Nanobody design against an actinomycete electron transfer flavoprotein domain protein

The target is an electron transfer flavoprotein alpha/beta-subunit N-terminal domain-containing protein from Actinomycetota.

Target sequence: MKTCYVLAITSSSAFLEIETVSNVARTLKILHDIAGGQEFIVAVAPANEPQLRQTLASSTAQITIIGVDPTNASALHLALKSHFNGADAVLIVDASYGLVSKEQILRTLDSLSANIDAVRPVLPFTETLKIIEKDSVVKATLDRTTVKRVSTPELIRVSAIADSKSDQGWFLPLKSAARTLQIESDSKITRINSDRDIALSALLLQ

Starting nanobody, numbered sequentially along the chain: QVQLVESGGGLVQPGRSLRLSCAASGYTGSFYYMAWYRQAPGKQRELVASIFRSGNTNYADSVKGRFTISRDNGKNTVYLQMNSLKPEDTAVYYCNVEADDYWGQGTQVTVSS

Computed backbone of the complex, before any changes:
Amino acid sequence: MKTCYVLAITSSSAFLEIETVSNVARTLKILHDIAGGQEFIVAVAPANEPQLRQTLASSTAQITIIGVDPTNASALHLALKSHFNGADAVLIVDASYGLVSKEQILRTLDSLSANIDAVRPVLPFTETLKIIEKDSVVKATLDRTTVKRVSTPELIRVSAIADSKSDQGWFLPLKSAARTLQIESDSKITRINSDRDIALSALLLQ
Amino acid sequence: QVQLVESGGGLVQPGRSLRLSCAASGYTGSFYYMAWYRQAPGKQRELVASIFRSGNTNYADSVKGRFTISRDNGKNTVYLQMNSLKPEDTAVYYCNVEADDYWGQGTQVTVSS
């Protein structure tokens, strides 16, 4: 199974550092190892591309940078189409998950089978969740068994990518008939959004 | 500690076959990913073939149709069946598991008349 590897720079938090190593550098190293020396794609919104290029100036990885906001699924798909090069699947890592592990990415890749079109690591919510309206008015308690924390990566069979907007996609639009598999994410693998998340992440690296 | 031991290399004539083996010790469980790399003199190490625990495989274009990767999950052993060998296949062949985490010492394959 030929796989197209993509690192998605979804926010400037990808440039934050855990113990002097940026989330971009951590996630890039893991993809470099998994790609086995093959070229892979880094998707970044144009506003963040200069910082990405500065961060990667000393890297020996074979990468292609594409200037696209990877949080826009249709735009990302259009930008990636010409880079699939006959790949059977696309694996997308969110670089803001600085603690993503090689084990989780390999387990995600290992979980794609003939009857599955997408593999997605998730975590349950254990907290009580409230739906809040304007003016801080509580509308309802959300049934937490119907929602999951998104983790990384997402693995999608190229044949299952939709040509149009889809509510079923995470990074890429997904055909409505696509068969998805959720796998358990390591609880340490959470999206880093702030300096507080960095301090916590440094403790979790131990 | 995980140790990887390659075997099955040697000197063969063009058109002949070899079977490489790599046995892992010091690991409990089954590796998600096992691979064969090779490095010819003066060249960079390149991926030859890889196999996931699920049986999903990938091959370099230069060996596709001639080489077959397989694994025994119960023994943590990966194999490379190399058929129709060419002088260009001459290299040190390395076993790799968990994508760069563990490497063997390598086994020499020489294809020469």
């Amino acid at each position: 199974m030929k796989t197209c590897y993509v690192l998605a720079i979804t926010s400037s938090s990808a440039f934050l550092e855990i113990e002097t190593v940026s989330n971009v550098a951590r996630t890039l190293k893991i993809l470099h190892d998994i790609a086995g020396g093959q070229e892979f794609i880094v998707a970044v919104a144009p506003a963040n591309e200069p910082q990405l290029r500065q961060t990667l100036a000393s890297s020996t990885a074979q990468i292609t940078i594409i200037g696209v906001d990877p949080t826009n699924a249709s735009a990302l798909h259009l930008a990636l189409k010409s880079h699939f090069n006959g790949a059977d699947a696309v694996l997308i890592v969110d670089a803001s998950y600085g603690l993503v592990s090689k084990e989780q990415i390999l387990r995600t890749l290992d979980s794609l089978s003939a009857n599955i079109d997408a593999v997605r690591p998730v975590l349950p919510f254990t907290e009580t969740l409230k739906i809040i309206e304007k003016d801080s008015v509580v509308k309802a308690t959300l049934d937490r068994t119907t929602v999951k924390r998104v983790s990384t990566p997402e693995l999608i069979r190229v044949s299952a990518i939709a040509d149009s907007k889809s509510d079923q996609g995470w990074f890429l639009p997904l055909k409505s008939a696509a068969r998805t598999l959720q796998i358990e994410s390591d609880s340490k693998i959470t999206r880093i959004n702030s300096d507080r998340d960095i301090a916590l992440s440094a403790l979790l690296l131990q | 500690q995980v140790q990887l031991v390659e075997s099955g290399g040697g000197l063969v004539q063009p058109g002949r076959s070899l079977r490489l083996s790599c046995a892992a010790s010091g690991y409990t469980g089954s590796f998600y990913y096992m691979a064969w790399y090779r490095q010819a003199p003066g060249k960079q190490r390149e991926l030859v073939a890889s196999i996931f625990r699920s049986g999903n495989t990938n091959y370099a274009d230069s060996v596709k149709g001639r080489f077959t990767i397989s694994r025994d999950n119960g023994k943590n052993t990966v194999y490379l069946q190399m058929n129709s060998l060419k002088p260009e296949d001459t290299a040190v062949y390395y076993c790799n598991v968990e994508a760069d985490d563990y490497w063997g010492q390598g086994t020499q394959v020489t294809v020469s008349s």

All structures and mutation effects described here are computed, not measured by experiment.

1. Asp101→Asn, in the binder's CDR3, comes out far behind the starting design in the prediction. The aspartate lies against the target's Lys102 and forms a salt bridge with it, whereas the asparagine variant cannot be placed reliably on the target. The two side chains have nearly the same shape, so the lost charge is the likely cause.

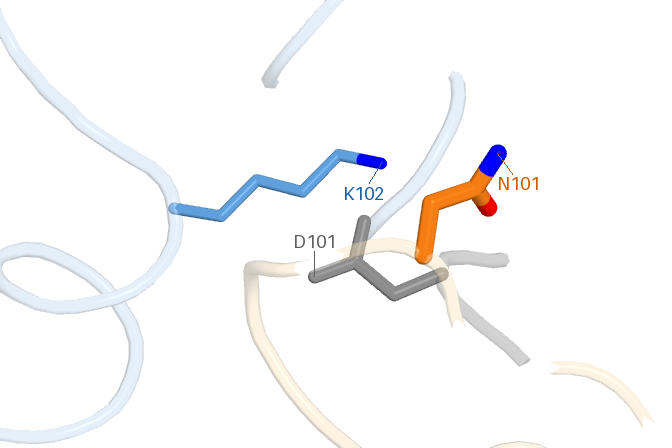
Asp101→Asn beside the target's Lys102, with the old side chain gray, the new one orange and target residues blue, as in all the close-ups. The close-ups each come from a single predicted structure, whose polar contacts are dashed; only those that persist from model to model count as bonds in the text.

2. Ala99→Gly, also in CDR3, leaves predicted affinity about level. Glycine keeps the backbone hydrogen bond to the target's Lys102 but gives up alanine's packing against Ile34, Lys102 and Leu106. Meanwhile the binder's Asp100 trades its salt bridge with the target's Lys29 for one with Lys102 and escapes the like charge of Asp33, which may compensate. The starting design remains the current lead.

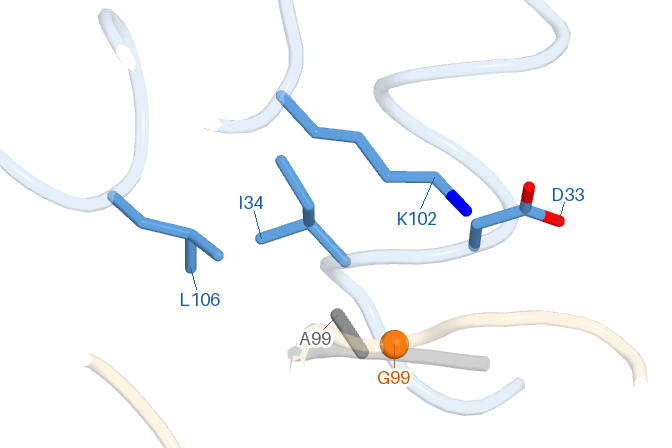
Ala99→Gly with the target's Asp33, Ile34, Lys102 and Leu106.

3. Ala99→His makes the nanobody much less likely to bind, by the model. No dependable complex emerges. Alanine's methyl sits among the target's Ile34, Lys102 and Leu106, and since glycine is tolerated there, the simplest reading is that an imidazole ring has no room.

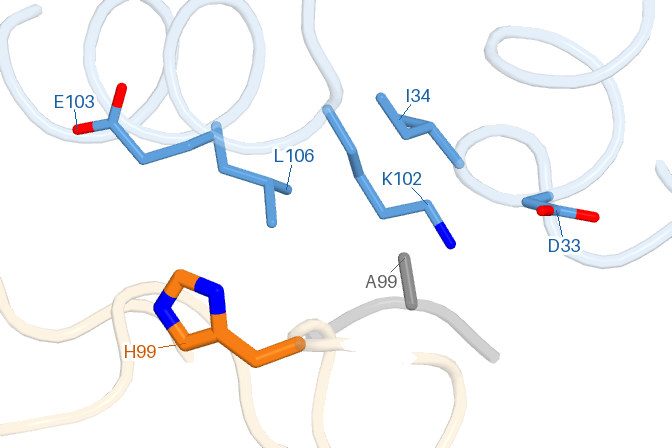
Ala99→His overlaid on the earlier design's pose, with the target's Asp33, Ile34, Lys102, Glu103 and Leu106.

4. With Asn58→Tyr in CDR2, predicted binding is much stronger. The asparagine only grazes the target's Met1 and Lys2, while tyrosine rests against Lys2 and Gln38, and the binder's framework Leu47 gains contact with the target's Gly36. A broad ring probably covers these loop residues as a short amide cannot. This candidate becomes the current lead.

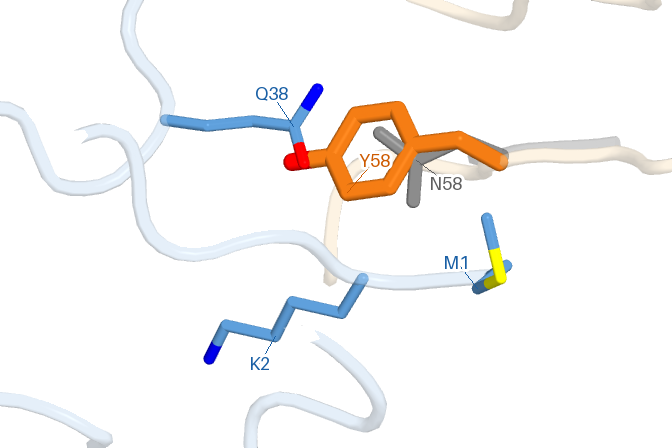
Asn58→Tyr with the target's Met1, Lys2 and Gln38.

5. Tyr32→Ile, in CDR1, outperforms the current lead in silico. Tyrosine hydrogen-bonds to the target's Glu103 and spreads over Leu106, Arg107 and Asp110; isoleucine touches only Leu106 and Asp110. The binder's Asp101 gains a salt bridge to the target's Lys29, but binder residues Arg53 and Ser54 lose contacts with Asp110, including the arginine's salt bridge. A compact hydrophobe may fit the helix better, though the contacts do not clearly explain the gain. Ile32 is carried forward.

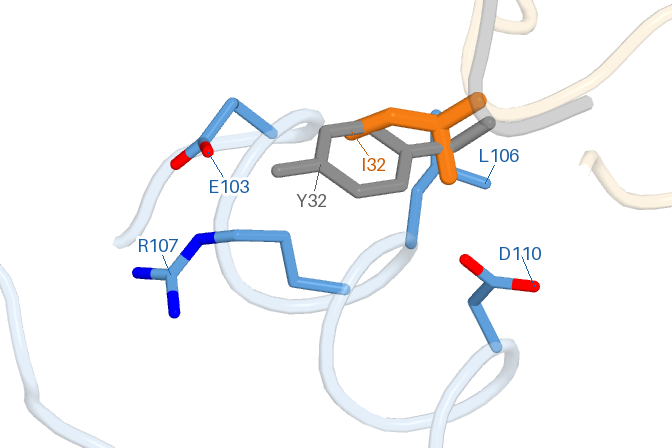
Tyr32→Ile with the target's Glu103, Leu106, Arg107 and Asp110.

6. Glu98→Asn, in CDR3, makes no appreciable difference to predicted binding. Both side chains lean on the target's Leu106, so this contact seems to need neither the charge nor the length of glutamate. The current lead keeps Glu98.

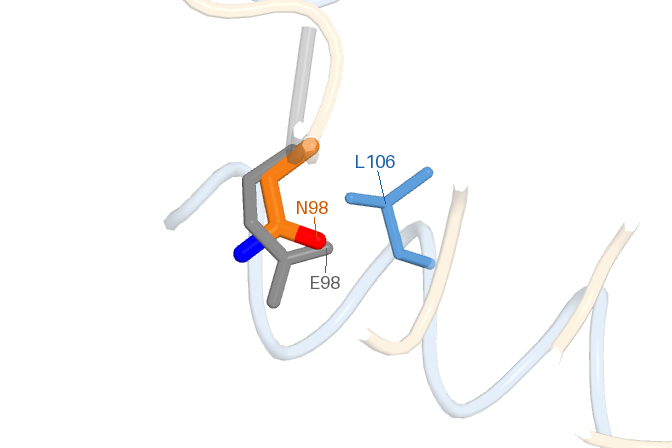
Glu98→Asn beside the target's Leu106.

7. Predicted affinity is lower with Phe52→Tyr in CDR2. Either ring covers the target's Leu106, Leu109 and Asp110. The binder's Arg53 and Ser54 recover their contacts with Asp110, while Asp101 loses its salt bridge to the target's Lys29. The added hydroxyl finds no hydrogen-bond partner on the target and may be costly to bury near the leucines, so Phe52 stays.

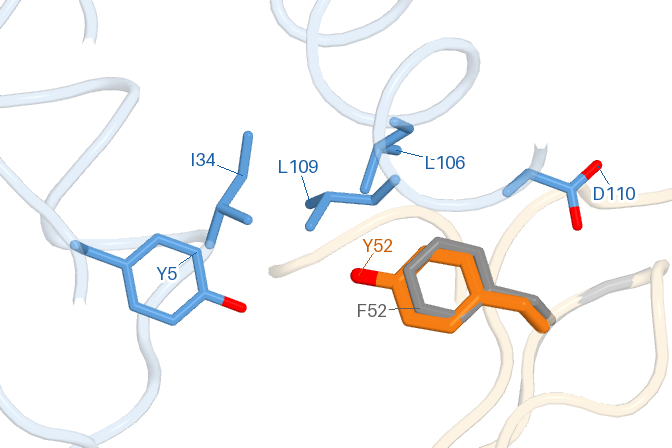
Phe52→Tyr with the target's Tyr5, Ile34, Leu106, Leu109 and Asp110.

8. Phe52→Asn underperforms by a wide margin in silico, and the model no longer settles on a binding mode. A small polar amide presumably cannot replace the ring over the target's Leu106 and Leu109. Together with the tyrosine result, this suggests the patch favors a large, wholly nonpolar side chain.

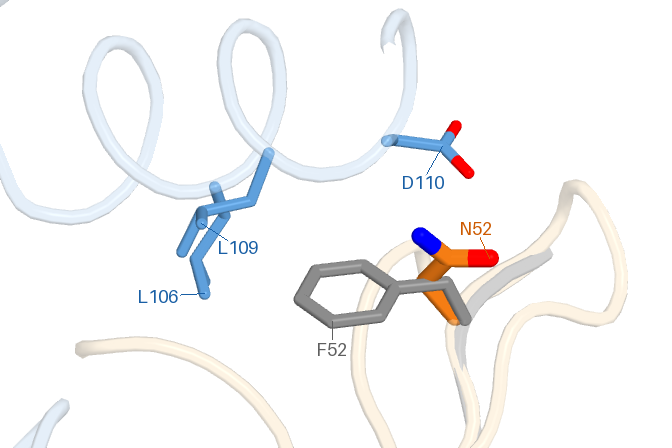
Phe52→Asn overlaid on the earlier design's pose, with the target's Leu106, Leu109 and Asp110.

9. Arg53→Tyr, in CDR2, comes out behind in the prediction. In the current lead the arginine only brushes the target's Asp110, as does the tyrosine, so direct contacts do not account for the drop. Arginine does form a salt bridge with Asp110 in related candidates, and its charge may help even at a distance. It is retained.

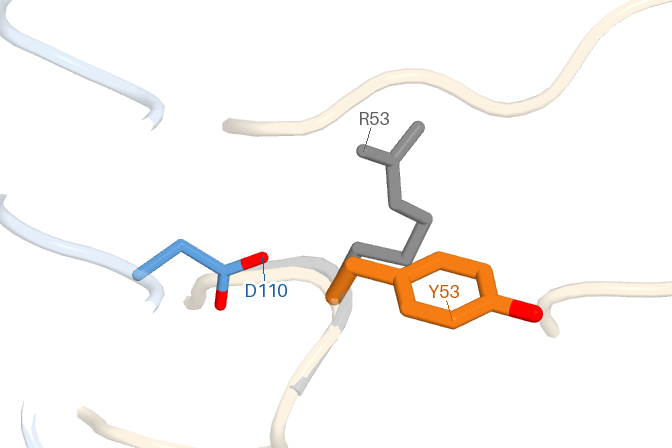
Arg53→Tyr beside the target's Asp110.

10. Combining Ile32→Asn and Tyr33→Arg in CDR1 with Ser54→Gly in CDR2 makes predicted binding far weaker. In the current lead, Ile32 and Tyr33 both meet the target's Leu106, and Ser54 hydrogen-bonds to the side chain and backbone of Asp110. The variant has no trustworthy placement. Losing a hydrophobe or the serine hydroxyl could hurt, but no single mutation can be blamed.

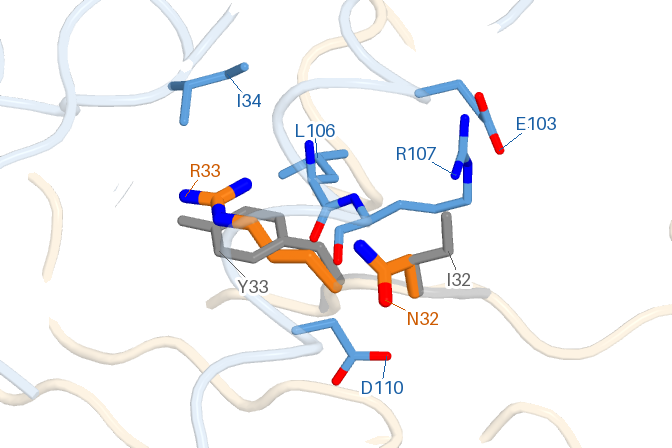
Ile32→Asn and Tyr33→Arg overlaid on the earlier design's pose, with the target's Ile34, Glu103, Leu106, Arg107 and Asp110.

11. Tyr58→Met leaves the nanobody far less likely to bind, by the model. Methionine abandons the target's Lys2 and Gln38 and only skims Met1. The binder's Tyr37 replaces Leu47 against the target's Gly36, Ile32 reaches Glu103, and Ser54 loses its hydrogen bond to the Asp110 backbone. With both asparagine and methionine well behind tyrosine, the ring's shape seems to matter more than hydrophobicity alone.

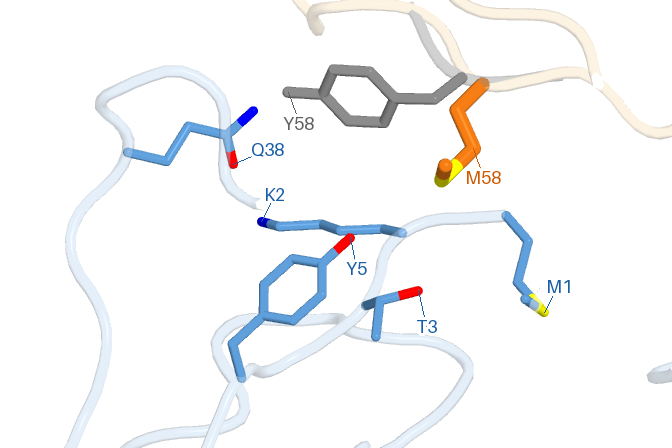
Tyr58→Met with the target's Met1, Lys2, Thr3, Tyr5 and Gln38.

12. For Tyr33→Phe, predicted affinity is lower. Both rings sit against the target's Leu106 and no other contact changes, leaving the loss unexplained. The only chemical difference is the hydroxyl, which hints that a polar tip is useful here. The current lead is unchanged.

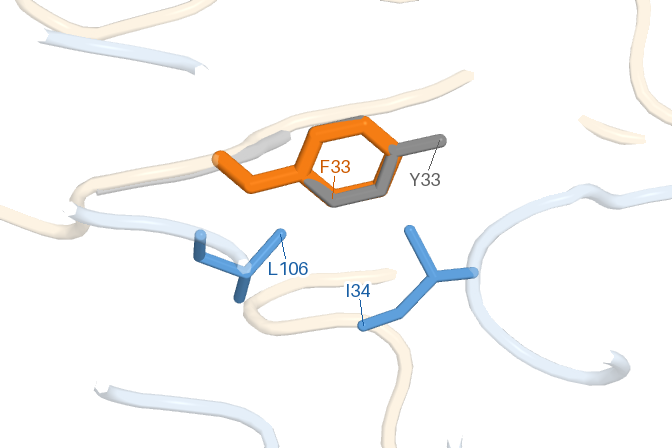
Tyr33→Phe with the target's Ile34 and Leu106.

13. Tyr33→Arg, Ser54→Asn and Glu98→Asn together come out ahead in the prediction. Arg33 keeps the contact with the target's Leu106 and adds a hydrogen bond to the Ile34 backbone. Asn54 gives up one of serine's hydrogen bonds to Asp110 but lies against that residue, still bonds to its backbone and now reaches the backbone of Leu112. Asn98 stays on Leu106. The binder's Arg53 regains its salt bridge and backbone hydrogen bond to Asp110, while Asp101 lets go of the target's Lys29.
Glu98→Asn was neutral alone, which points toward the other two mutations without separating them. Evidently Arg33 is not enough by itself to explain the drop in candidate 10. All three mutations enter the current lead.

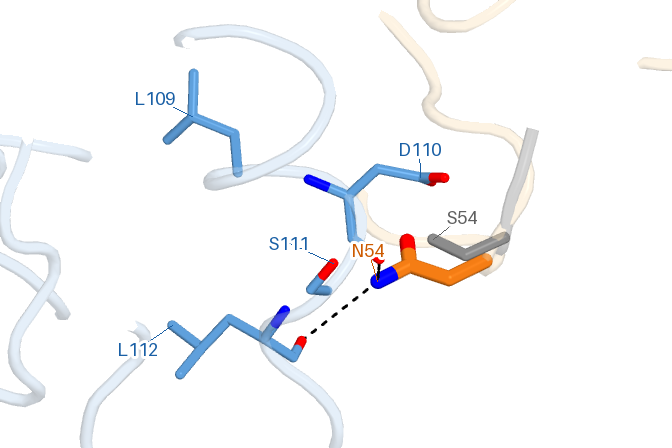
Ser54→Asn with the target's Leu109, Asp110, Ser111 and Leu112.

14. Asn54→Glu falls far behind in the prediction and yields no convincing complex. Asparagine hydrogen-bonds to the backbone of the target's Asp110 and Leu112. Glutamate is longer, has no side-chain donor and would bring a negative charge close to Asp110, any of which could disrupt this site.

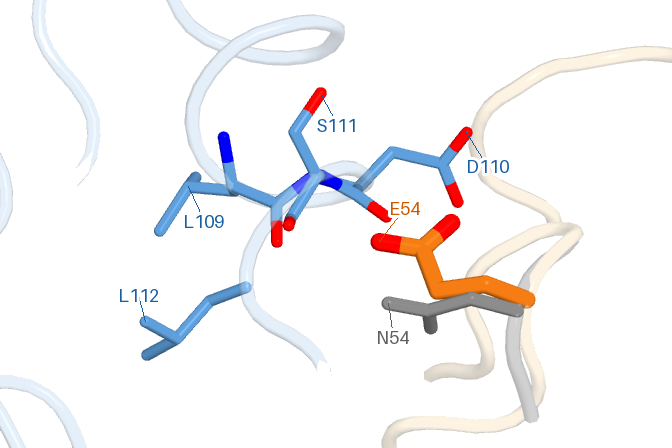
Asn54→Glu overlaid on the earlier design's pose, with the target's Leu109, Asp110, Ser111 and Leu112.

15. Thr57→Asp, in CDR2, performs about on a par with the current lead in silico. The hydrogen bond to the target's Met1 runs from backbone to backbone and survives the mutation, which probably explains the tolerance. Thr57 is kept.

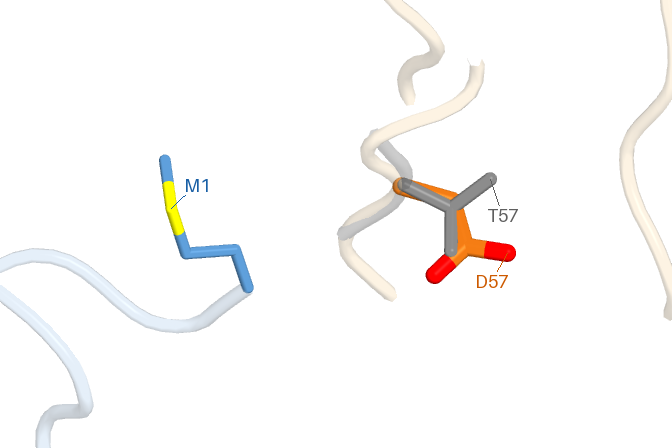
Thr57→Asp beside the target's Met1.

16. With Asn54→Met, Thr57→Ser and Asn98→Gly together, predicted binding is much weaker and the complex is too uncertain to interpret. Methionine cannot supply asparagine's side-chain hydrogen bonds near the target's Asp110 and Leu112, and glycine has no side chain to lay on Leu106. Position 57 has tolerated a substitution, making it the least likely culprit, but these mutations are not tested separately.

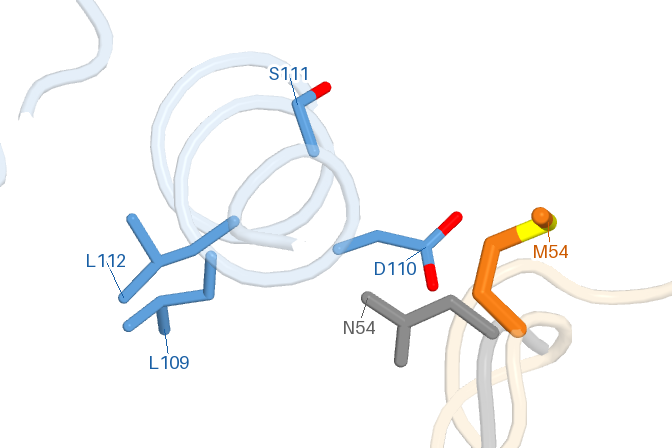
Asn54→Met with the target's Leu109, Asp110, Ser111 and Leu112.

The best design overall is candidate 13, which carries Tyr32→Ile, Tyr33→Arg, Ser54→Asn, Asn58→Tyr and Glu98→Asn. Its interface is modelled with confidence, and its predicted binding is much stronger than that of the starting nanobody.

Final sequence: QVQLVESGGGLVQPGRSLRLSCAASGYTGSFIRMAWYRQAPGKQRELVASIFRNGNTYYADSVKGRFTISRDNGKNTVYLQMNSLKPEDTAVYYCNVNADDYWGQGTQVTVSS

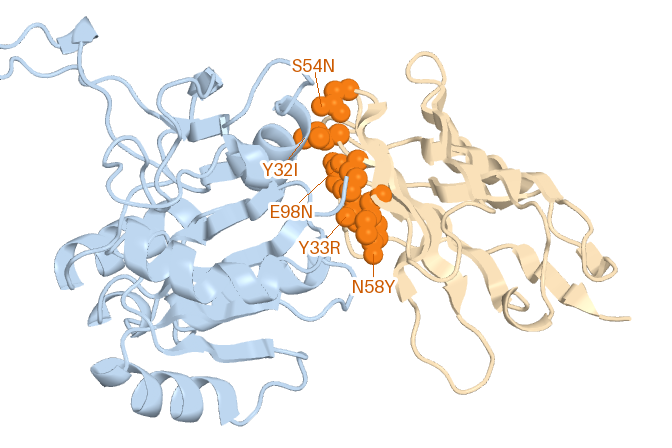
The final complex, with the target pale blue, the binder pale orange and the side chains that differ from the start shown as orange spheres.

The predictions favor a binder that covers the target's helical patch around Leu106 and Leu109 with nonpolar surface. Binder position 52 does best with phenylalanine, and position 32 prefers isoleucine to tyrosine. Arg33 and Asn98 also meet Leu106; position 33 seems to suit a long side chain with a polar tip, while 98 accepts glutamate or asparagine.

Around the target's Asp110 and Leu112, the model favors arginine at binder position 53 and a short hydrogen-bonding residue at 54, supported by Asn56 bonding to the Leu112 backbone. Tyrosine at 58, against the target's Gln38, gives the largest predicted gain from a single mutation, and neighboring position 57 holds Met1 through its backbone. In CDR3, position 99 should stay small, with acidic residues nearby: Asp100 pairs with the target's Lys102 in the final model, and Asp101 matters in the starting design, although its contacts shift later.

The predictions argue against bulk at binder position 99, a neutral amide at 101, polar groups at 52, tyrosine at 53, glutamate at 54, phenylalanine at 33 and giving up the ring at 58.